# Tuning a minibinder against a DUF4406 domain-containing protein

The binder covers a mostly helical surface on its target, a DUF4406 domain-containing protein from the Terrabacteria group. This surface mixes alanines, methionines and other nonpolar residues with arginines and an acidic loop.

Target sequence: MLLYIAGPVTGIEDDNLPAFEEAARKLRAAGHRAEIPHEFVTAGTWRGAMCQCIGRIAYRWATEPEDAFGLAVLEGWEESRGAKMEKAVAEAMGIPVKTVGEWTEGGKL

Starting binder sequence: SKKIEKFKKEFVKKFYAQLDVILKNNGDDKIILESIIKLIKLLRILMREKDIDKSKIKARKLKKELEPNNPDDRFVIKEIDEYLKLVS

The two are predicted to dock like this:
């Protein structure tokens, strides 16, 4: 599957990049494709970054094959305003939202 | 048709512009999120529903969920009405 990784960024050292990169490695090792916001966000404001992220999720959902797109949430997503919005958007669209661990457990069958 | 595909391409541009408008609101996150979801529901209808008759039914159903006194909902209503006119 193509998995968008959502999690806390704002106020964390290095924009929490190590946690996002580790999650991407785990998901790719399980046979998925992974995207992190650090790869495409260019905006310098929270609103601009949210526009880019929500827009990316909506575009993937609108253009990917049925059931080929999902969200993977990092630990701590519950404390992130942005990650909560992204998760709520995804759920409203019927996009599967699971933890990184839950997405990797499916690899066993 | 070419006219429908042109409408869809132009709508993608309008979608990103309108998303920025919604996110400028200083309101409650629940209200912002509701506006975003309604906008995305229209995006899905236009991008994924290949059967024109089904797309018209879904667009009309979405329109019934919209409030004309809400500026964000008025944008979605206008785009639905333009789409329905185009495919009528």
């Amino acid at each position: 599957m193509l998995l968008y990784i959502a999690g806390p960024v704002t106020g964390i050292e290095d924009d929490n990049l190590p946690a996002f990169e580790e999650a991407a490695r785990k998901l790719r090792a399980a046979g998925h494709r992974a995207e992190i916001p650090h790869e495409f966000v260019t905006a310098g404001t929270w609103r601009g970054a949210m526009c880019q992220c929500i827009g990316r999720i909506a575009y993937r959902w609108a253009t990917e094959p049925e059931d080929a797109f999902g969200l993977a949430v990092l630990e701590g997503w519950e404390e992130s305003r942005g990650a909560k919005m992204e998760k709520a958007v995804a759920e409203a669209m019927g996009i599967p939202v699971k933890t990184v661990g839950e997405w990797t457990e499916g690899g066993k069958l | 048709s070419k006219k429908i595909e042109k409408f869809k391409k132009e709508f993608v541009k309008k979608f990103y512009a309108q998303l920025d408008v919604i996110l400028k609101n200083n309101g409650d996150d629940k209200i912002i999120l509701e506006s975003i979801i309604k906008l995305i529901k229209l995006l899905r209808i236009l991008m994924r529903e290949k059967d024109i008759d089904k797309s018209k039914i879904k667009a009309r159903k979405l329109k019934k969920e919209l409030e004309p006194n809400n500026p964000d909902d008025r944008f979605v209503i206008k785009e639905i009405d333009e789409y329905l006119k185009l495919v009528s």

The 88-residue binder presents two helices. Helix 1 runs past target Arg47, Cys51 and Gly55, while helix 2 stretches from target Arg81 and Met85 to Ala62 and Glu66. All structures and binding effects here are computed, not measured. Each mutant is built from, and compared with, the current lead, the best binder so far.

## L33V

Is L33V something I'd regret ordering?

Result: No, predicted binding improves. On binder helix 2, Leu33 touches target Ala88, whereas Val33 meets both Ala88 and Met85. Binder Ile36 also gains target Val89, so the shorter side chain may let the helix settle more snugly. L33V is carried forward.

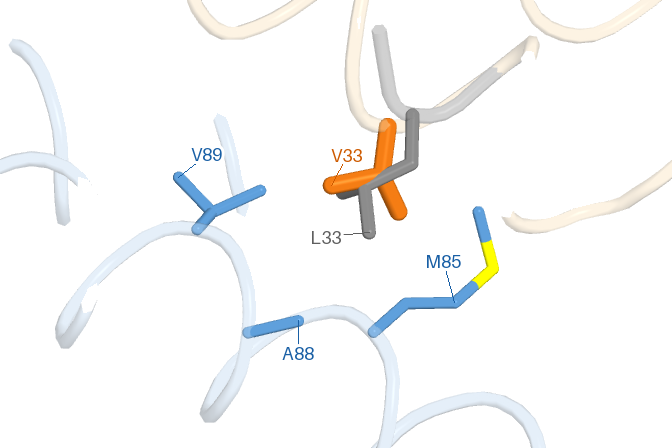
L33V beside target Met85, Ala88 and Val89, with the old side chain gray, the new one orange and target residues blue. These views use one predicted model apiece and draw its polar contacts as dashes; the text follows the consensus of the predictions, so the two can differ.

## L23Q and I32W

Can I order L23Q with I32W without losing binding?

Result: No, predicted binding drops sharply. Binder Leu23 rests against target Arg47, Met50 and Cys51; Gln23 makes a backbone hydrogen bond to Arg47 but loses Met50. Binder position 32 trades target Met85 for Arg47, Met50 and Ile54, and binder Asp20 loses its salt bridge. Added polarity, added bulk or both could be responsible.

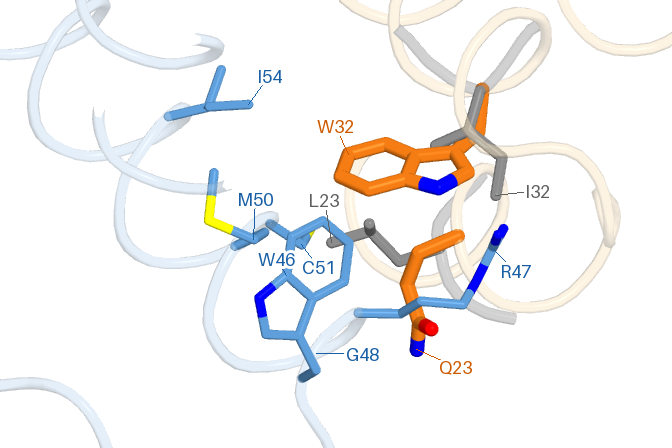
L23Q and I32W near target Arg47, Met50 and Ile54, with the old binder laid onto the new pose.

## G27T

Does G27T improve the fit with the target?

Result: Yes, modelled binding improves. Gly27, in a binder loop, has no lasting target contact, and Thr27 only grazes target Arg81. Binder Asp29 and Val33 gain target Met85 and Val89, respectively, perhaps because a stiffer loop helps position helix 2. G27T joins the current lead.

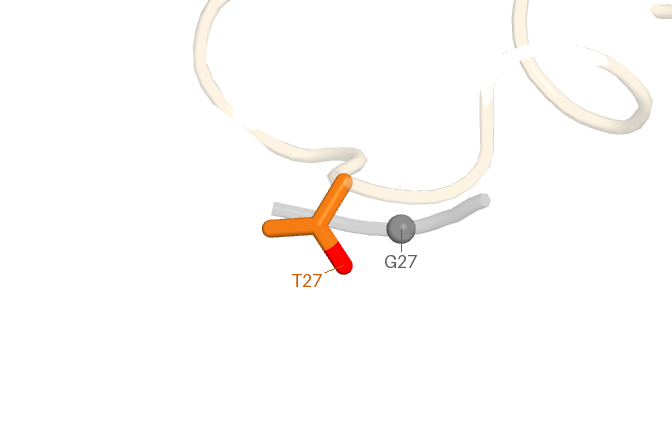
G27T, with no target residue near enough to be drawn.

## L23R and D29A

Would I regret ordering L23R with D29A?

Result: Probably; predicted binding gets far worse. The mutant cannot be placed reliably on the target, so its contacts are unknown. L23R puts a positive charge where leucine meets target Arg47 and Met50, and D29A removes the acid that pairs with target Arg81. Either could hurt.

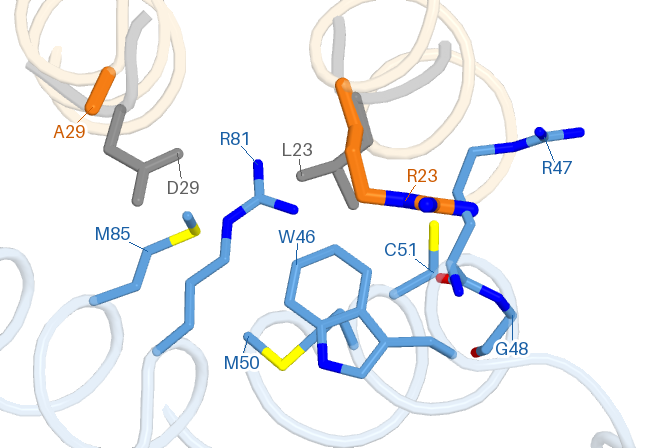
L23R and D29A laid onto the earlier design's pose, near target Arg47, Met50 and Arg81.

## L19F and K24R

Can I order L19F with K24R without worrying about binding?

Result: No, binding is expected to fall steeply. On binder helix 1, Phe19 keeps leucine's contacts with target Cys51 and Ile54 and adds Met50, but binder Ile36 loses target Ile54 and Val89. Binder Arg24, like the lysine it replaces, touches target Arg47, now with the positive charges close together. Crowding and repulsion are both plausible.

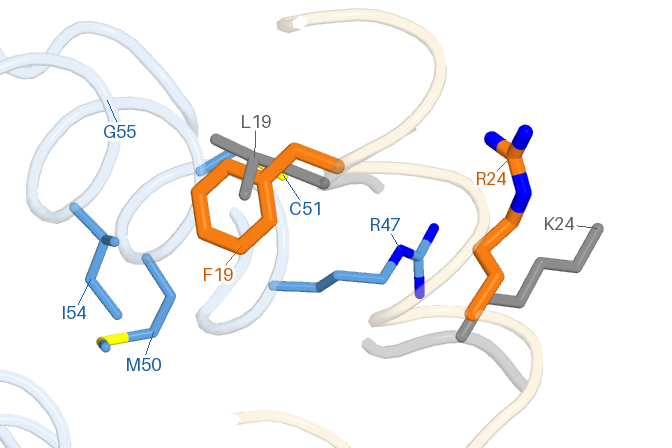
L19F and K24R near target Arg47, Met50, Cys51 and Ile54.

## K41M

Does K41M improve complementarity at the interface?

Result: No, predicted binding is about the same. Lys41 on binder helix 2 leans on target Met93, while Met41 finds no steady partner, suggesting that this contact contributes little. The current lead keeps lysine.

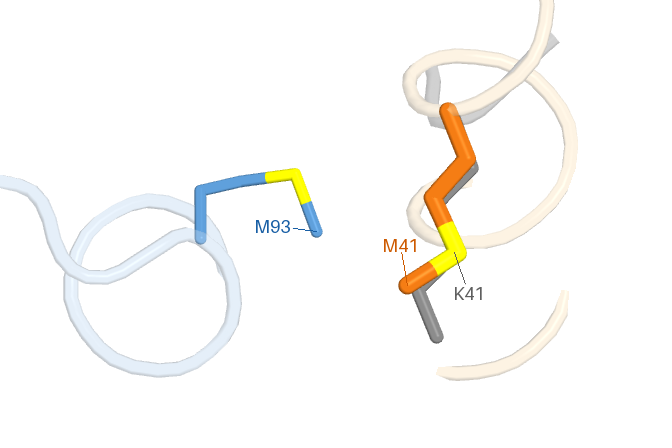
K41M beside target Met93.

## L19W

Is L19W an order I'd regret?

Result: Probably; computed binding is much weaker. Binder Trp19 retains target Cys51 and Ile54, adding Met50 and a hydrogen bond to the Cys51 backbone. However, binder Leu23 loses target Met50, and binder Ile36 again loses target Ile54. A large ring here seems to make its contacts at its neighbors' expense.

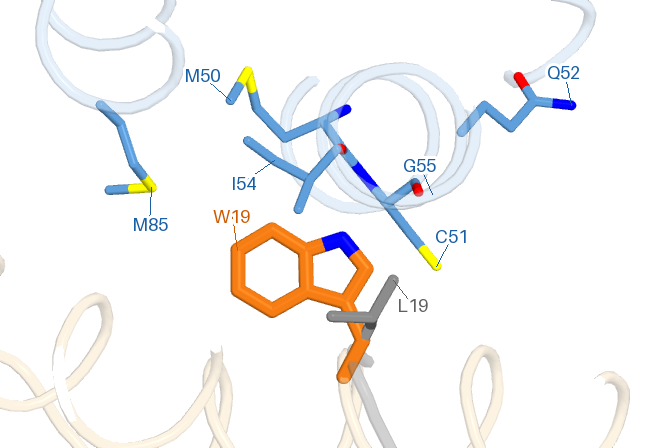
L19W among target Met50, Cys51 and Ile54.

## Y16N and K24L

Can I order Y16N with K24L and keep binding?

Result: Yes, binding is predicted to hold steady. Binder Tyr16 lies against target Gly55 and hydrogen-bonds to its backbone, and the shorter Asn16 does neither. Binder Leu24 touches target Arg47 as lysine does. The tyrosine appears dispensable, unless K24L offsets its loss. Neither mutation is kept.

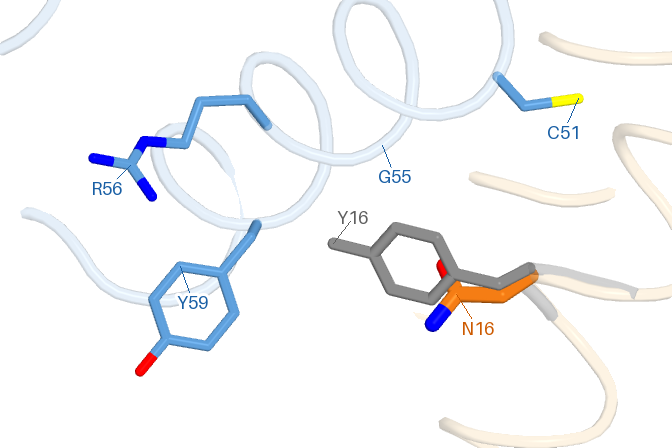
Y16N near target Gly55, Arg56 and Tyr59.

## V33A and I40L

Do V33A and I40L make the surfaces fit better?

Result: No, modelled binding worsens. Binder Val33 nestles against target Met85, Ala88 and Val89, but Ala33 only brushes Met85 and Val89. Binder Leu40 keeps isoleucine's partners, target Ala58, Trp61 and Met93. Lost packing at position 33 is a reasonable explanation, though the altered shape at 40 may also matter.

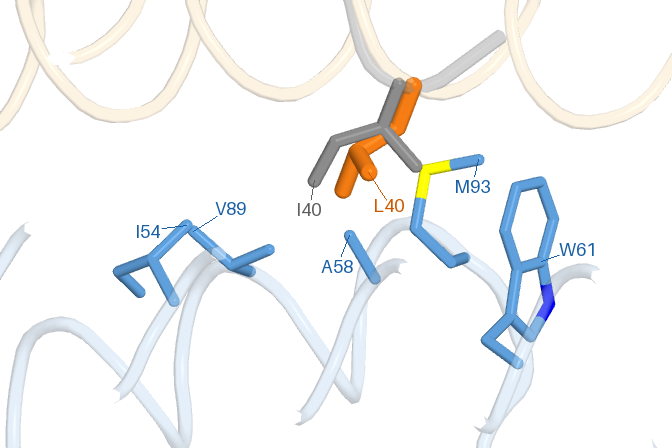
I40L among target Ala58, Trp61 and Met93.

## Y16W and I37V

Would I regret Y16W with I37V, binding-wise?

Result: Not really; predicted binding is essentially unchanged. Binder Trp16 still covers target Gly55, without tyrosine's hydrogen bond. Binder Val37 holds target Ala92 and Met93 and adds Val89, while binder Leu19 loses target Ile54. Gains and losses may cancel, and the current lead stands.

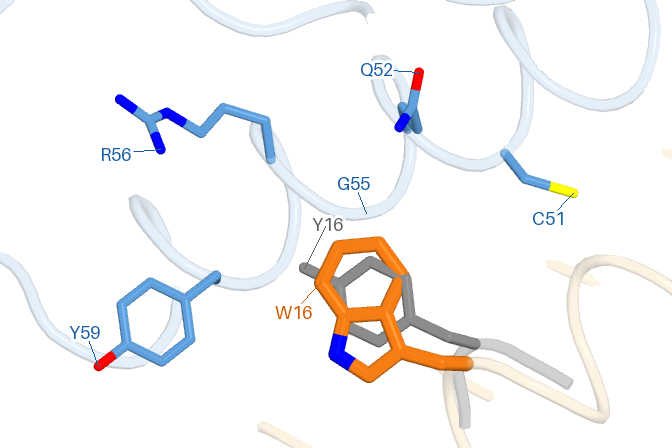
Y16W near target Gly55, Arg56 and Tyr59.

## L23Q

Can I order L23Q alone without losing binding?

Result: No, a large drop is predicted. Binder Gln23 touches target Arg47 and hydrogen-bonds to its backbone, but gives up leucine's contacts with target Met50 and Cys51. Burying an amide costs favorable interactions with water, and the new bond apparently cannot make up for that and the lost nonpolar packing.

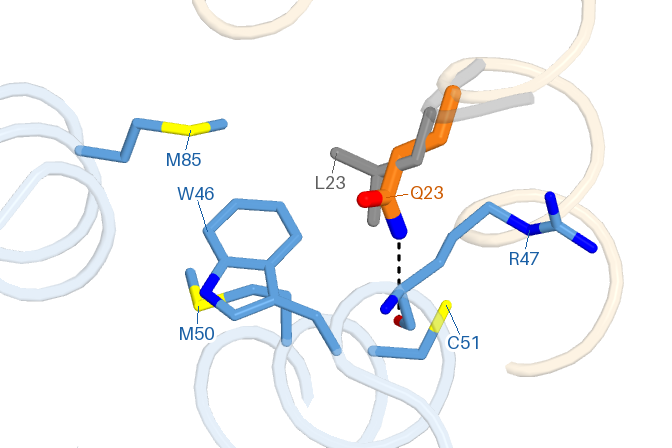
L23Q beside target Arg47, Met50 and Cys51.

## V12L and M47L

Do V12L and M47L improve complementarity with the target?

Result: Yes, computed binding improves. Val12 on binder helix 1 has no stable target contact, whereas the longer Leu12 reaches target Tyr59. On binder helix 2, Leu47 keeps methionine's contact with target Ala62 and also meets Tyr59. Covering this aromatic ring probably helps, though neither leucine can be credited alone. Both enter the current lead.

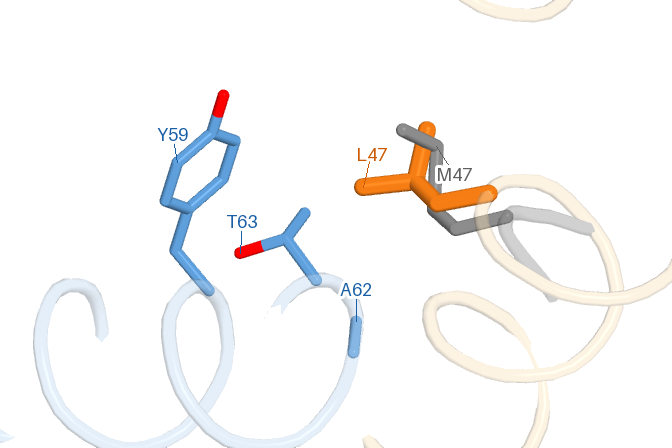
M47L near target Tyr59, Ala62 and Thr63.

## I37V

Is I37V by itself something I'd regret ordering?

Result: Not really; expected binding stays level. In the current lead, binder Ile37 touches target Ala92, and Val37 adds target Val89 and Met93. The extra contacts bring no evident benefit, so this mutant is set aside.

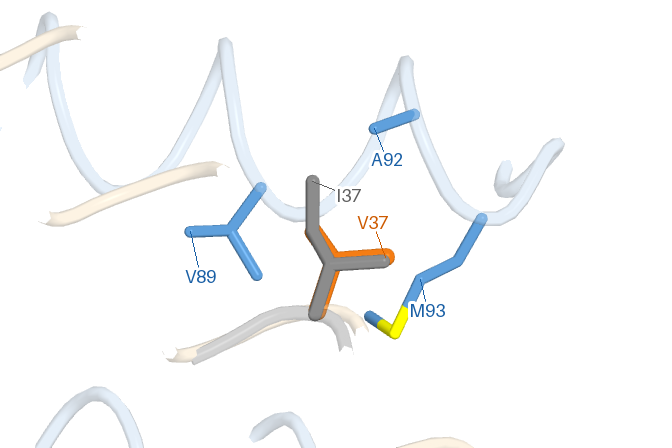
I37V beside target Val89, Ala92 and Met93.

## R44L and R48I

Can I order R44L with R48I without sacrificing binding?

Result: No, predicted binding drops. On binder helix 2, both arginines form salt bridges with target Glu66; Arg44 also hydrogen-bonds to the target backbone at Trp61, and Arg48 at Glu64. Leu44 and Ile48 both touch target Ala62, and Leu44 retains Trp61, but neither side chain can make polar bonds. Losing some of those bonds may explain the decline.

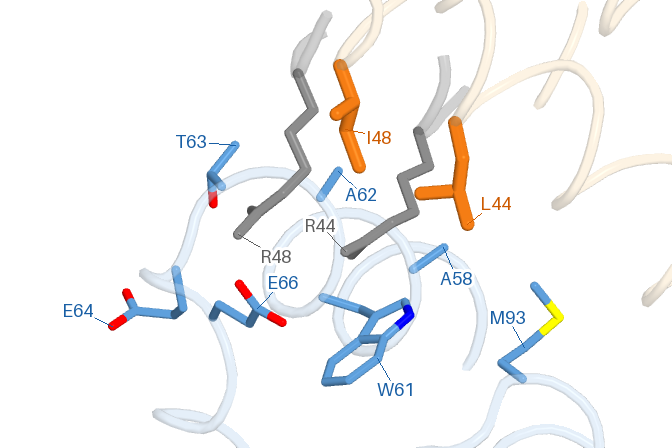
R44L and R48I near target Trp61, Ala62, Glu64 and Glu66.

## I32V and I40P

Do I32V and I40P give a better-matched interface?

Result: No, modelled binding worsens. Binder Val32 still meets target Met85, and binder Pro40 still meets target Ala58, Trp61 and Met93. Further along, binder Arg44 loses its hydrogen bond and binder Leu47 loses target Ala62. Proline lacks a backbone amide hydrogen and may distort helix 2, although I32V could contribute.

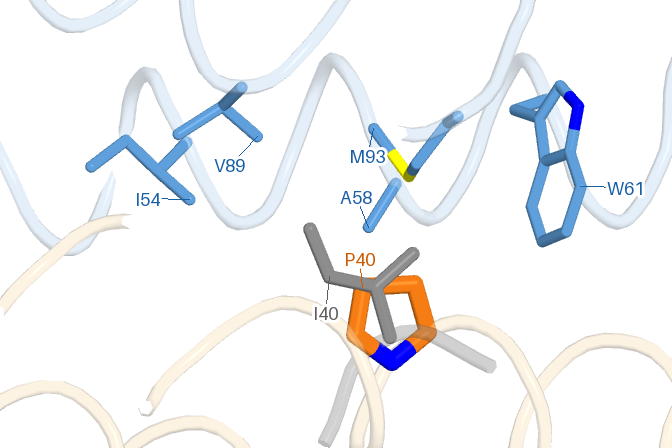
I40P among target Ala58, Trp61 and Met93.

## I37V and R44V

Would I regret ordering I37V with R44V?

Result: No, the pair improves predicted binding. Binder Val37 adds target Met93 to Ala92. Binder Val44 keeps only target Ala62, dropping arginine's links to Trp61 and Glu66. Binder Arg48 now rests against Glu66 without a salt bridge and gains a hydrogen bond to the target Trp61 backbone.

Since I37V alone makes little difference, R44V appears to drive the gain, by itself or together with Val37. A compact side chain may seat the helix better, and the Glu66 salt bridges seem unnecessary. Both mutations are carried forward.

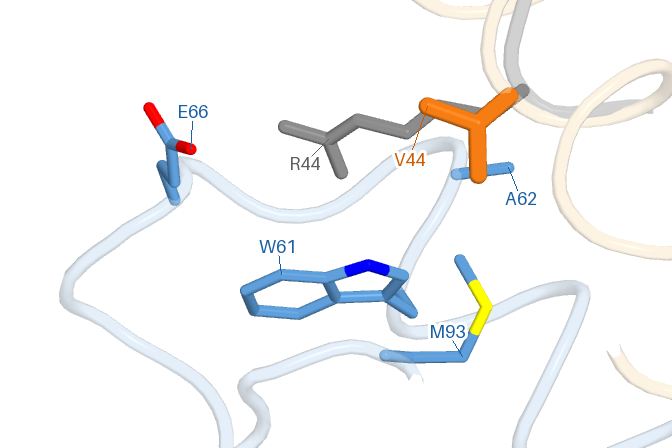
R44V near target Trp61, Ala62 and Glu66.

## L23F and N25Q

Can I order L23F with N25Q without worrying about binding?

Result: Yes, computed binding holds steady. Binder Phe23 keeps leucine's partners, target Arg47, Met50 and Cys51, and adds Trp46 and Met85. Binder position 25 has no persistent target contact before or after. Binder Lys24 now lies near the like-charged target Arg47, possibly offsetting the extra packing. Neither mutation is adopted.

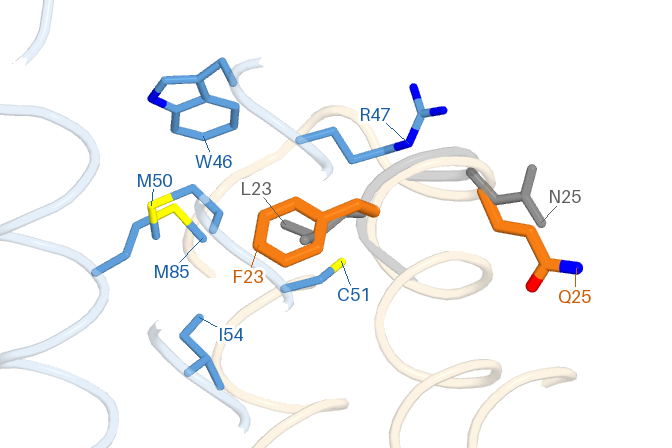
L23F and N25Q with target Trp46, Arg47, Met50 and Met85.

## L23W

Does L23W improve complementarity at the interface?

Result: No, predicted binding is about the same. Compared with leucine, binder Trp23 keeps target Arg47 and Met50, gains Trp46 and Met85, and loses Cys51. The site seems to accept larger nonpolar side chains without rewarding them, so leucine stays.

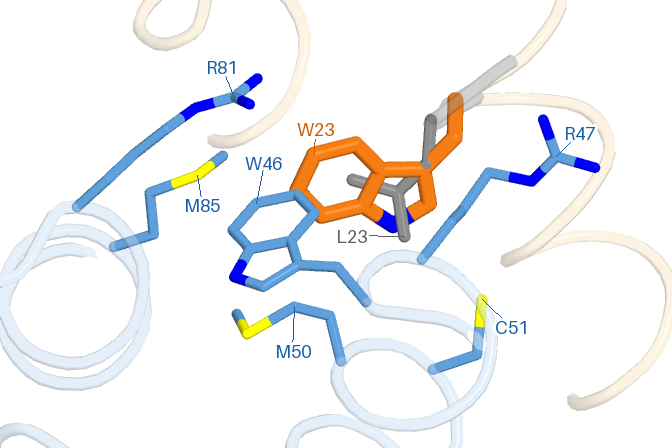
L23W among target Trp46, Arg47, Met50 and Met85.

## The overall best design

The best design carries V12L, G27T, L33V, I37V, R44V and M47L. It is predicted to bind far better than the start, and its interface is modelled with confidence.

Final binder sequence: SKKIEKFKKEFLKKFYAQLDVILKNNTDDKIIVESIVKLIKLLVILLREKDIDKSKIKARKLKKELEPNNPDDRFVIKEIDEYLKLVS

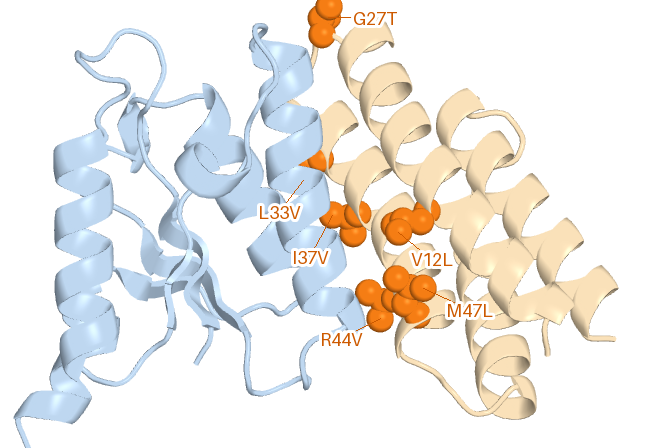
The final complex, with the target pale blue, the binder pale orange and side chains that differ from the start as orange spheres.

## What this target wants from a binder

The predictions favor a nonpolar face with carefully sized side chains. On binder helix 1, that means Leu19 against target Cys51 and Ile54, and leucine or an aromatic residue at 23 against target Met50. On helix 2, they favor Val33 against target Met85, Ala88 and Val89, with Ile40 retained over target Ala58 and Met93. Binder Leu12 and Leu47 together cover target Tyr59, and Val44, alongside Val37, suits target Ala62.

Among polar binder residues, the favored design has Thr27 in the loop, Asp29 paired with target Arg81, and Arg48 bonded to the target backbone, although the last two are never changed alone. Binder positions 16, 37 and 41 look more forgiving.

The predictions argue against tryptophan at binder position 19 and glutamine at 23. Paired mutations also cast suspicion on Phe19, Arg23, Ala33 and Pro40. A new contact seems to be worth little if it disrupts the packing around it.